Scientist: A lone glutamine sits among the leucines, valines and charged residues of this mostly helical site, on a DUF4398 domain-containing protein from Pseudomonadaceae.

The target sequence is MGCTSADPAPTAQMELSEQALAQAQTIVGDTPSVLLEAAVHKLVLAREKMAQRDFRAARMLAEQAELDARLAEVRVINEKQGLAITQLNRQIKSVRRELESLQ

The starting nanobody, numbered sequentially along its chain, is QVQLVESGGGLVQAGGSLRLSCAASRRTSGILFIAWFRQAPGKEREFVAKIVKIIDRTTYGDSVKGRFTISRDKGKNTVYLQMDSLKPEDTAVYYCAAAGGFSGTDTERGYVYWGQGTQVTVSS

In silico complex, binder last:
């Protein structure tokens, strides 16, 4: 169990995490997001760990950054979908009232 | 499209101070880093400072640490470079730049959007 110094550089995970962050930033936009801020912070730290050759820490931080970014994205998407459902329900009620008035 | 416009350059005596501004267009949602670079005549463009837009984390070039401060005004999409204790070797054209990704952000190659630059001249 003493081979942590032999961990390979997590270049694939770093790329995935950077890509996930870019996608999340596009979707979240200027909306405040604690999860997006956490993702950015963790990816900054992951890159510092890469420079120090601390690849286990870099991998863990990058994985956490990806998860935070994807969750930030999903929360914004869910919020937008909830607003759309609310608007549709108002339209349905309006149509129902019109149909009832023809009786 | 992001447009960057620098201002605040000028002539100042050694030991003095200047504050540069970089105003960005309204559409900055794809931008993660905003940075300052400088280029003296006959020299390569040099990294001065950067700020991570979302978390306001700052990084400085070795030649300016302790003398320059980068900051951001969230409400105005504006980034500032406060330059104190100026030296003649700080004389250069200062450029604002922006990047949407993490790769190469300590070098000019990592930045996609650039302003036209503002001249800073420090006289002895």
């Amino acid at each position: 169990m003493g081979c942590t110094s032999a961990d390979p550089a997590p270049t694939a995970q770093m790329e995935l995490s950077e890509q996930a962050l870019a996608q999340a930033q596009t979707i979240v936009g200027d909306t405040p997001s604690v999860l997006l801020e956490a993702a950015v912070h963790k990816l900054v730290l992951a890159r510092e760990k890469m420079a120090q050759r601390d690849f286990r820490a870099a991998r863990m931080l990058a994985e956490q950054a990806e998860l935070d970014a994807r969750l930030a994205e999903v929360r914004v998407i869910n919020e937008k979908q909830g607003l759309a459902i609310t608007q549709l329900n108002r339209q349905i009620k309006s149509v129902r009232r019109e149909l009832e008035s023809l009786q | 499209q992001v447009q960057l416009v620098e201002s605040g350059g000028g002539l100042v005596q050694a030991g003095g101070s200047l504050r540069l501004s970089c105003a960005a267009s309204r559409r900055t949602s794809g931008i993660l880093f905003i940075a300052w670079f400088r280029q003296a005549p006959g020299k390569e463009r040099e990294f001065v400072a950067k700020i991570v837009k979302i978390i306001d984390r700052t990084t400085y070039g070795d030649s300016v640490k302790g003398r320059f401060t980068i900051s951001r005004d969230k409400g105005k999409n504006t980034v500032y470079l406060q330059m104190d204790s100026l030296k003649p070797e700080d004389t250069a054209v200062y450029y604002c730049a922006a990047a949407g990704g993490f790769s190469g952000t300590d070098t000019e190659r990592g930045y996609v959007y650039w302003g036209q630059g503002t001249q800073v001249t420090v006289s002895s």

Where do they meet?

Colleague: Every structure and outcome here is computed, with no experiment to confirm it. The binder's CDR1 loop meets that glutamine, target Gln25. CDR2 lies along the target from Leu36 to Glu48, and CDR3 contributes binder Phe102.

Scientist: In the first trial, how does R57K change affinity?

Colleague: It probably leaves the predicted affinity unchanged, so the starting design remains the current lead. Like Arg57 in CDR2, lysine rests against target Val44 and forms a salt bridge with Glu48. Either long, positive side chain seems to serve.

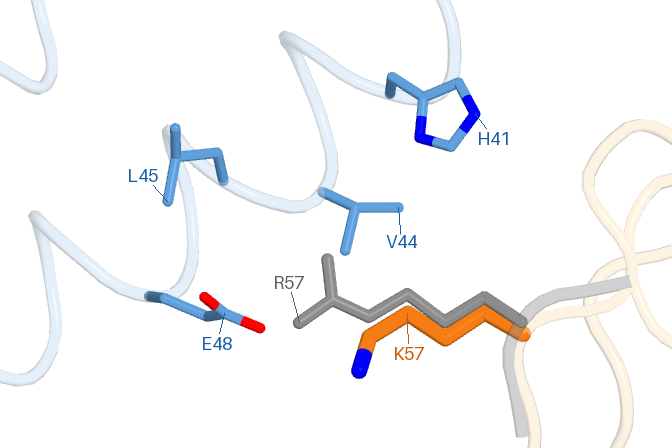
R57K, with the old side chain gray, the new one orange, and target residues including Val44 and Glu48 blue. Dashes in these pictures mark polar contacts in a single prediction; the text counts only contacts that most of the models share.

Scientist: Is F102L deleterious to binding?

Colleague: Yes, it is predicted to be, so Phe102 stays. Its ring touches target Glu18, Leu21, Leu43, Val44 and Arg47. The variant has no reliable pose, but leucine may be too small to span that patch.

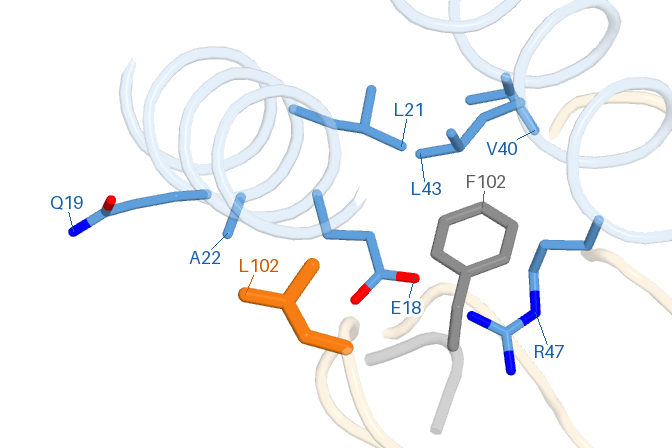
F102L laid onto the earlier pose, near target Glu18, Leu21, Leu43 and Arg47.

Scientist: Does L32F weaken or strengthen the association?

Colleague: It strengthens the modelled association and becomes the current lead. Leu32 in CDR1 leans only on target Gln25, while phenylalanine also reaches Leu21 and Val40, plausibly burying more hydrophobic surface. Binder Gly30 gains a backbone hydrogen bond to Gln25 and Phe102 picks up Val40, though Arg57 leaves Val44.

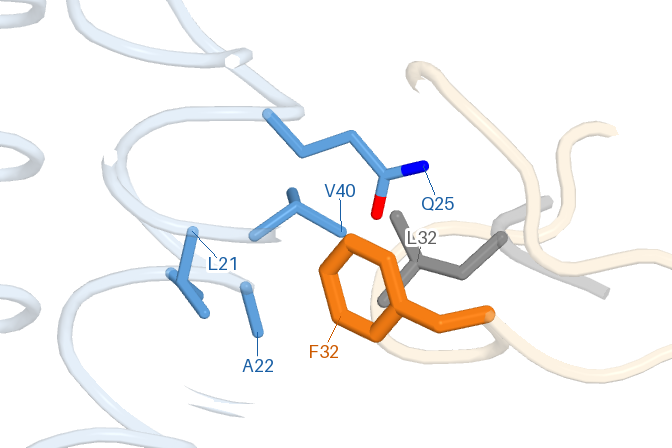
L32F beside target Leu21, Gln25 and Val40.

Scientist: How should F32Y rank against the current lead?

Colleague: Far below it in predicted binding, with no dependable pose. The added hydroxyl may be hard to accommodate beside nonpolar target Leu21 and Val40.

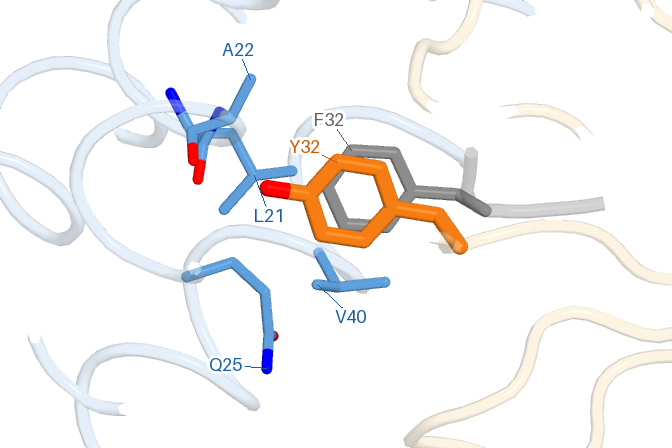
F32Y beside target Leu21, Gln25 and Val40.

Scientist: Is I55R predicted to bind more strongly?

Colleague: No, it appears to bind far more weakly. Ile55 in CDR2 nestles against target Glu37, Val40 and His41. The variant's placement is uncertain, but a long, charged chain may fit poorly there despite the nearby glutamate.

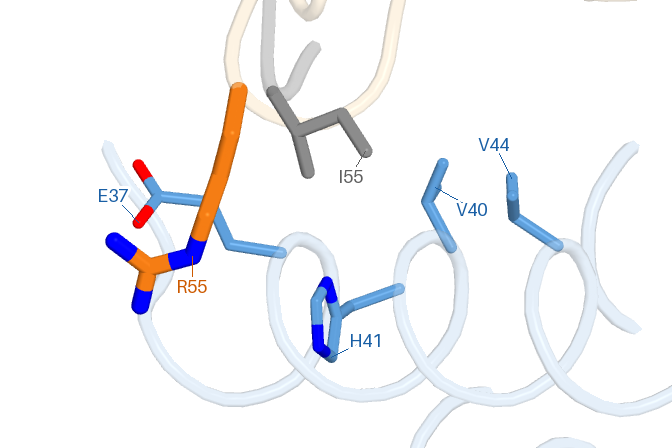
I55R laid onto the earlier pose, near target Glu37, Val40 and His41.

Scientist: What does G30L/V52L do to affinity?

Colleague: It sharply lowers the computed affinity. Binder Gly30 bonds to target Gln25, and Val52 in CDR2 only grazes Val40 and Val44. Extra bulk could crowd either spot, but the pose is unresolved and neither replacement can be singled out.

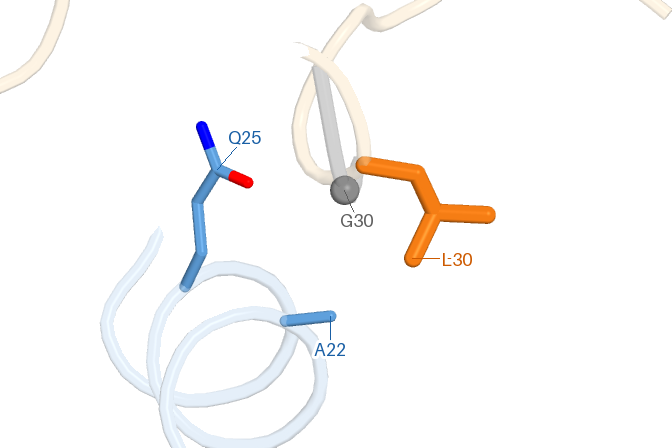
G30L laid onto the earlier pose, near target Ala22 and Gln25.

Scientist: Is G30T harmful to binding?

Colleague: Yes, in the prediction. The backbone hydrogen bond to target Gln25 disappears, and threonine merely brushes Ala22. Glycine's small size or flexibility may let the loop approach closely.

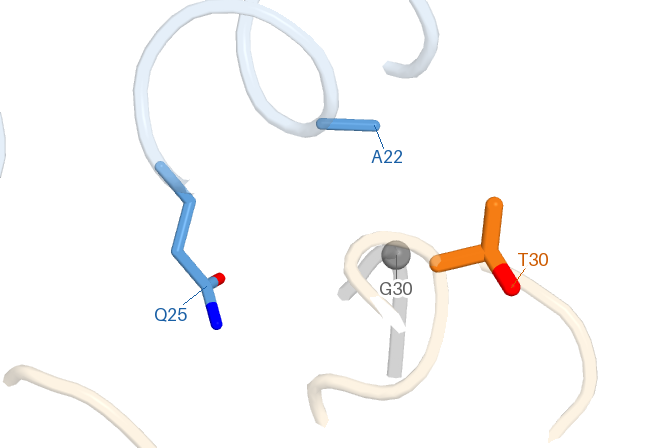
G30T beside target Ala22 and Gln25.

Scientist: Does I54F loosen or tighten the association?

Colleague: It is expected to tighten it, and joins L32F in the current lead. Ile54 in CDR2 contacts target Leu36, Glu37 and Val40, whereas phenylalanine lies against Gln25. Binder Phe102 loses its Val40 contact and a backbone hydrogen bond to target Arg47. A flat ring may suit the glutamine's amide, but the contacts alone don't explain the gain.

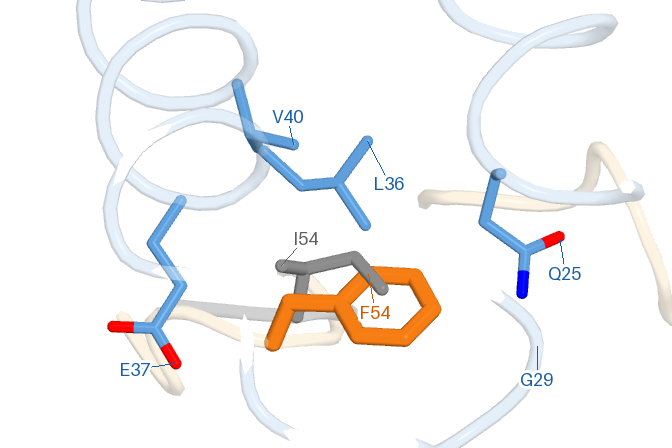
I54F among target Gln25, Leu36, Glu37 and Val40.

Scientist: Where does F54N rank?

Colleague: Far below the current lead in modelled binding. Asparagine only skims target Gln25, Leu36, Glu37 and Val40, and binder Gly30 loses its hydrogen bond. A small polar group apparently cannot replace the ring against Gln25.

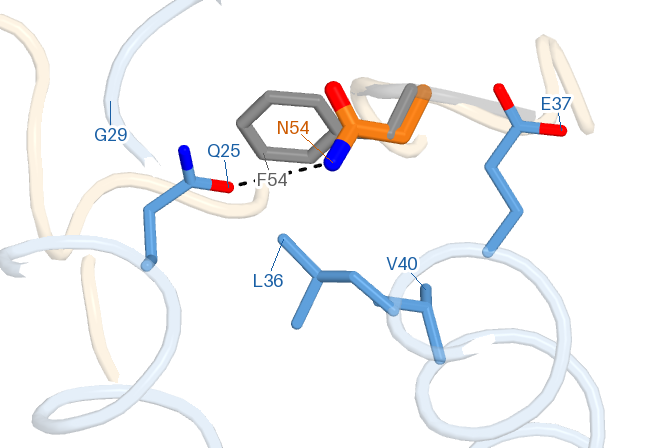
F54N among target Gln25, Leu36, Glu37 and Val40.

Scientist: Is R57Y expected to bind more strongly?

Colleague: No, the prediction is far weaker binding. Tyrosine touches target Val44 and hydrogen-bonds to Glu48, and binder Ser29 gains a hydrogen bond to Gln25, but the salt bridge is gone. Since lysine is tolerated, positive charge probably matters here.

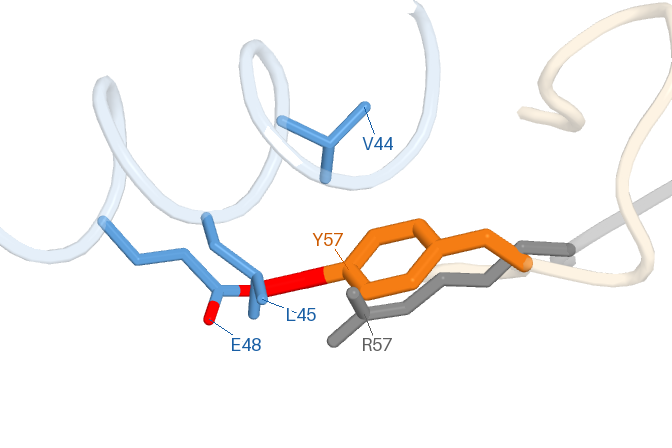
R57Y beside target Val44 and Glu48.

Scientist: How does F54I/S103T change affinity?

Colleague: It probably lowers it, going by the prediction. Binder position 54 trades target Gln25 for Leu36, Glu37 and Val40 again. In CDR3, threonine contacts target Arg47 as Ser103 does, and Phe102 gains a backbone hydrogen bond to Glu18. The drop fits the earlier preference for Phe54, though S103T is not tried alone.

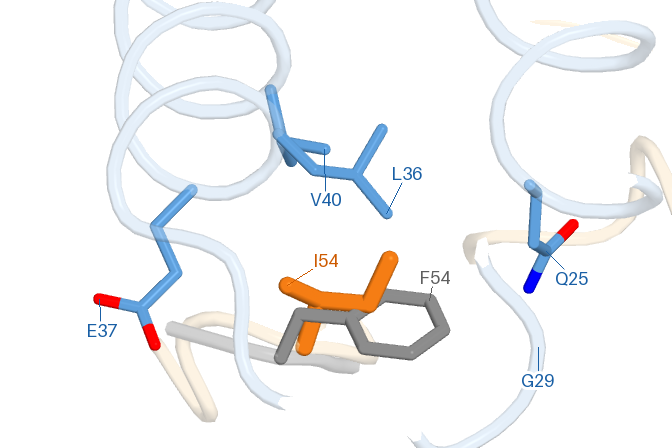
F54I among target Gln25, Leu36, Glu37 and Val40.

Scientist: Is I55W deleterious?

Colleague: Yes, severely so for predicted binding, and no trustworthy pose emerges. With arginine also disfavored, the space by target Glu37, Val40 and His41 may be too tight for large side chains.

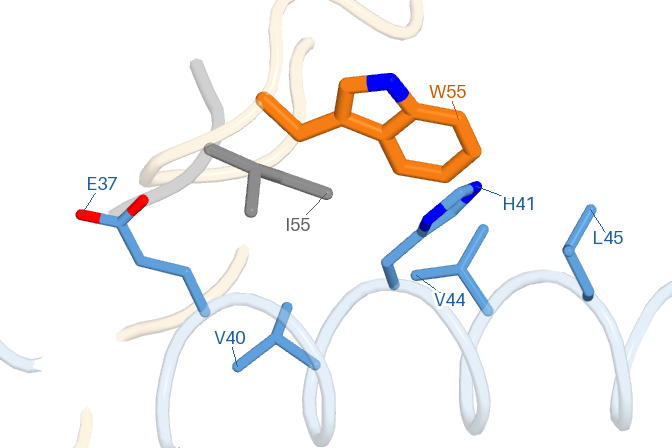
I55W beside target Glu37, Val40 and His41.

Scientist: Does T28Y/K53R weaken or strengthen the association?

Colleague: It strengthens the computed association, and both replacements enter the current lead. Tyr28 in CDR1, like threonine, hardly reaches target Gln25. In CDR2, Lys53 only grazes target Val40, while arginine forms a salt bridge with Asp30 in a target loop. Binder Arg27 also settles against Asp30. The charge pairing is a plausible cause, but neither replacement is isolated.

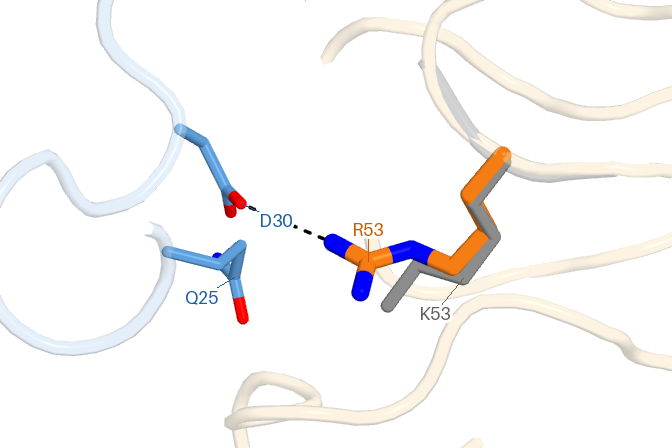
K53R beside target Gln25 and Asp30.

Scientist: How should F32L/V52M be ranked?

Colleague: Far below the current lead in expected binding. Binder Phe32 by now covers target Leu21, Ala22, Gln25 and Val40, and Val52 rests on target Val44. The variant cannot be placed reliably. Leucine may leave a gap, methionine may crowd its neighbors, or both.

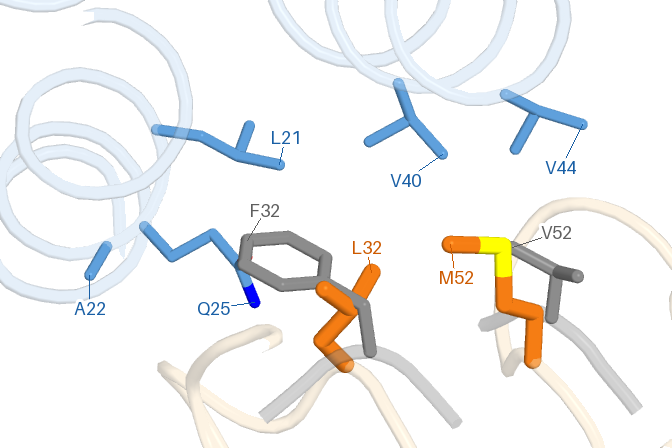
F32L/V52M near target Leu21, Gln25, Val40 and Val44.

Scientist: Is F102Y predicted to bind more strongly?

Colleague: No, it appears to bind much more weakly, and its pose is uncertain. The phenylalanine sits against target Leu21, Leu43 and Val44, flanked by Glu18 and Arg47, where an extra hydroxyl may lack room or a well-placed partner.

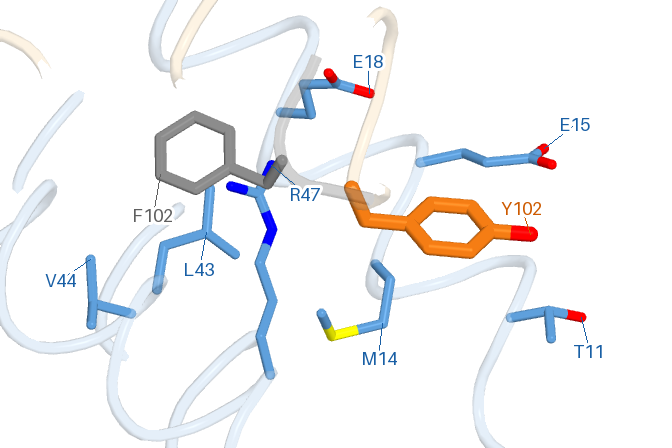
F102Y near target Glu18, Leu43, Val44 and Arg47.

Scientist: What happens to affinity with F54L?

Colleague: The predicted affinity falls steeply. Binder Phe54 now contacts target Gln25 and Leu36, while leucine keeps Leu36 and swaps Gln25 for Val40. As with isoleucine, hydrophobicity alone seems insufficient.

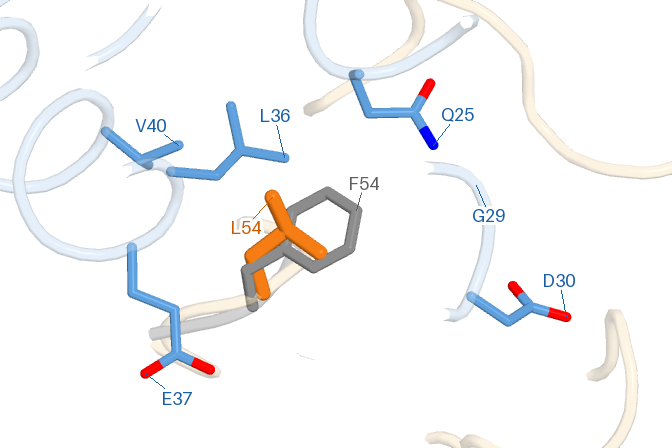
F54L among target Gln25, Leu36 and Val40.

Scientist: Does Y28W/F102R harm binding?

Colleague: Yes, greatly, as modelled, and it yields no credible pose. Binder Tyr28 has little contact to lose, whereas arginine at 102 would bring charge into a largely nonpolar patch beside target Arg47. That makes F102R the likelier cause, though this trial cannot separate them.

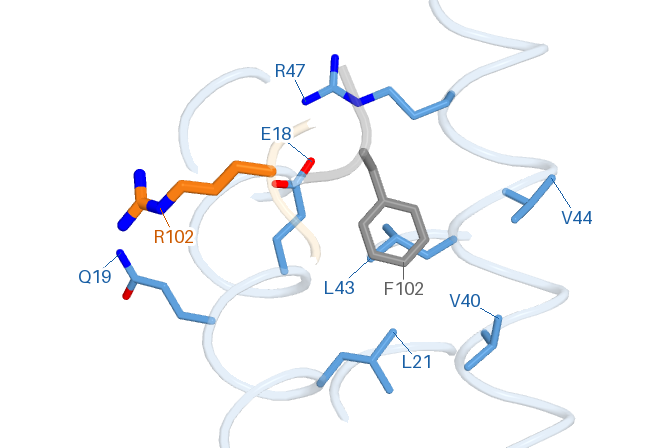
F102R laid onto the earlier pose, near target Glu18, Leu21, Leu43 and Arg47.

Scientist: Does F33L weaken or strengthen the association?

Colleague: It greatly weakens the predicted association. Phe33 in CDR1 just brushes target Val44, leucine makes no consistent contact, and binder Phe102 gains Val40. These contacts don't explain the loss, though the ring might support the binder's own loops.

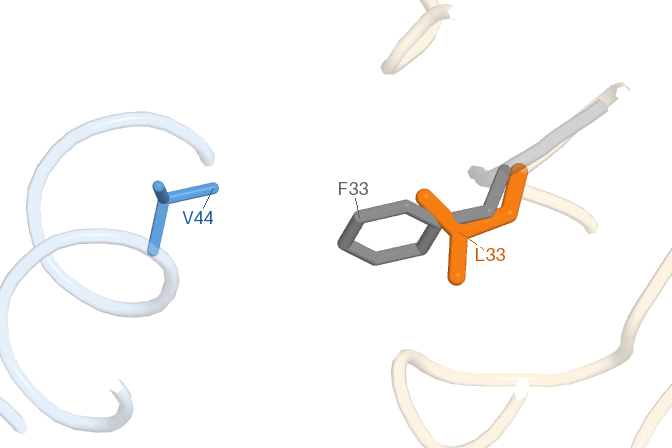
F33L near target Val44.

Scientist: Which design is best overall?

Colleague: The one carrying T28Y/L32F/K53R/I54F. Its predicted binding ranks far above the start, and its interface is modelled with confidence.

Its sequence is QVQLVESGGGLVQAGGSLRLSCAASRRYSGIFFIAWFRQAPGKEREFVAKIVRFIDRTTYGDSVKGRFTISRDKGKNTVYLQMDSLKPEDTAVYYCAAAGGFSGTDTERGYVYWGQGTQVTVSS

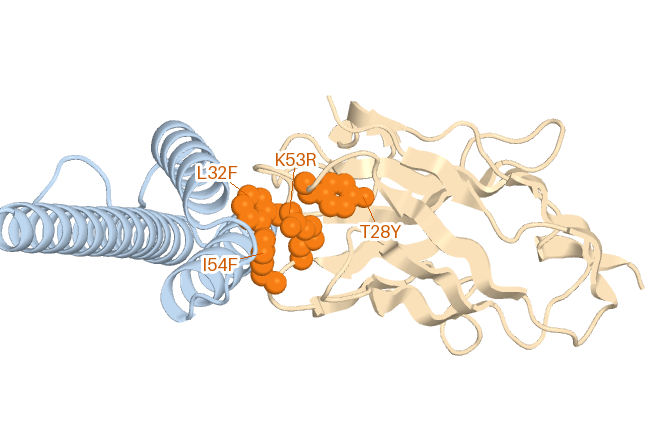
The final complex, with the target pale blue, the binder pale orange, and side chains that differ from the start as orange spheres.

Scientist: So what does this target want from a binder?

Colleague: The predictions favor three phenylalanines in the binder: Phe32 over target Leu21, Ala22, Gln25 and Val40, Phe54 against Gln25 and Leu36, and Phe102 on the patch around Leu21, Leu43 and Val44. They also favor keeping binder Gly30 for its backbone bond to Gln25, compact Ile55 by target Val40 and His41, and Phe33 despite its scant contact.

Around that core, they favor arginine or lysine at binder position 57, facing target Glu48. Binder Arg27 and Arg53 both pair with target Asp30, although Arg53 is favored only as tried, together with Tyr28. The things to avoid are tyrosine or leucine at 32 and 102, smaller nonaromatic residues at 54, large ones at 55, added bulk at 30, and loss of the positive charge at 57.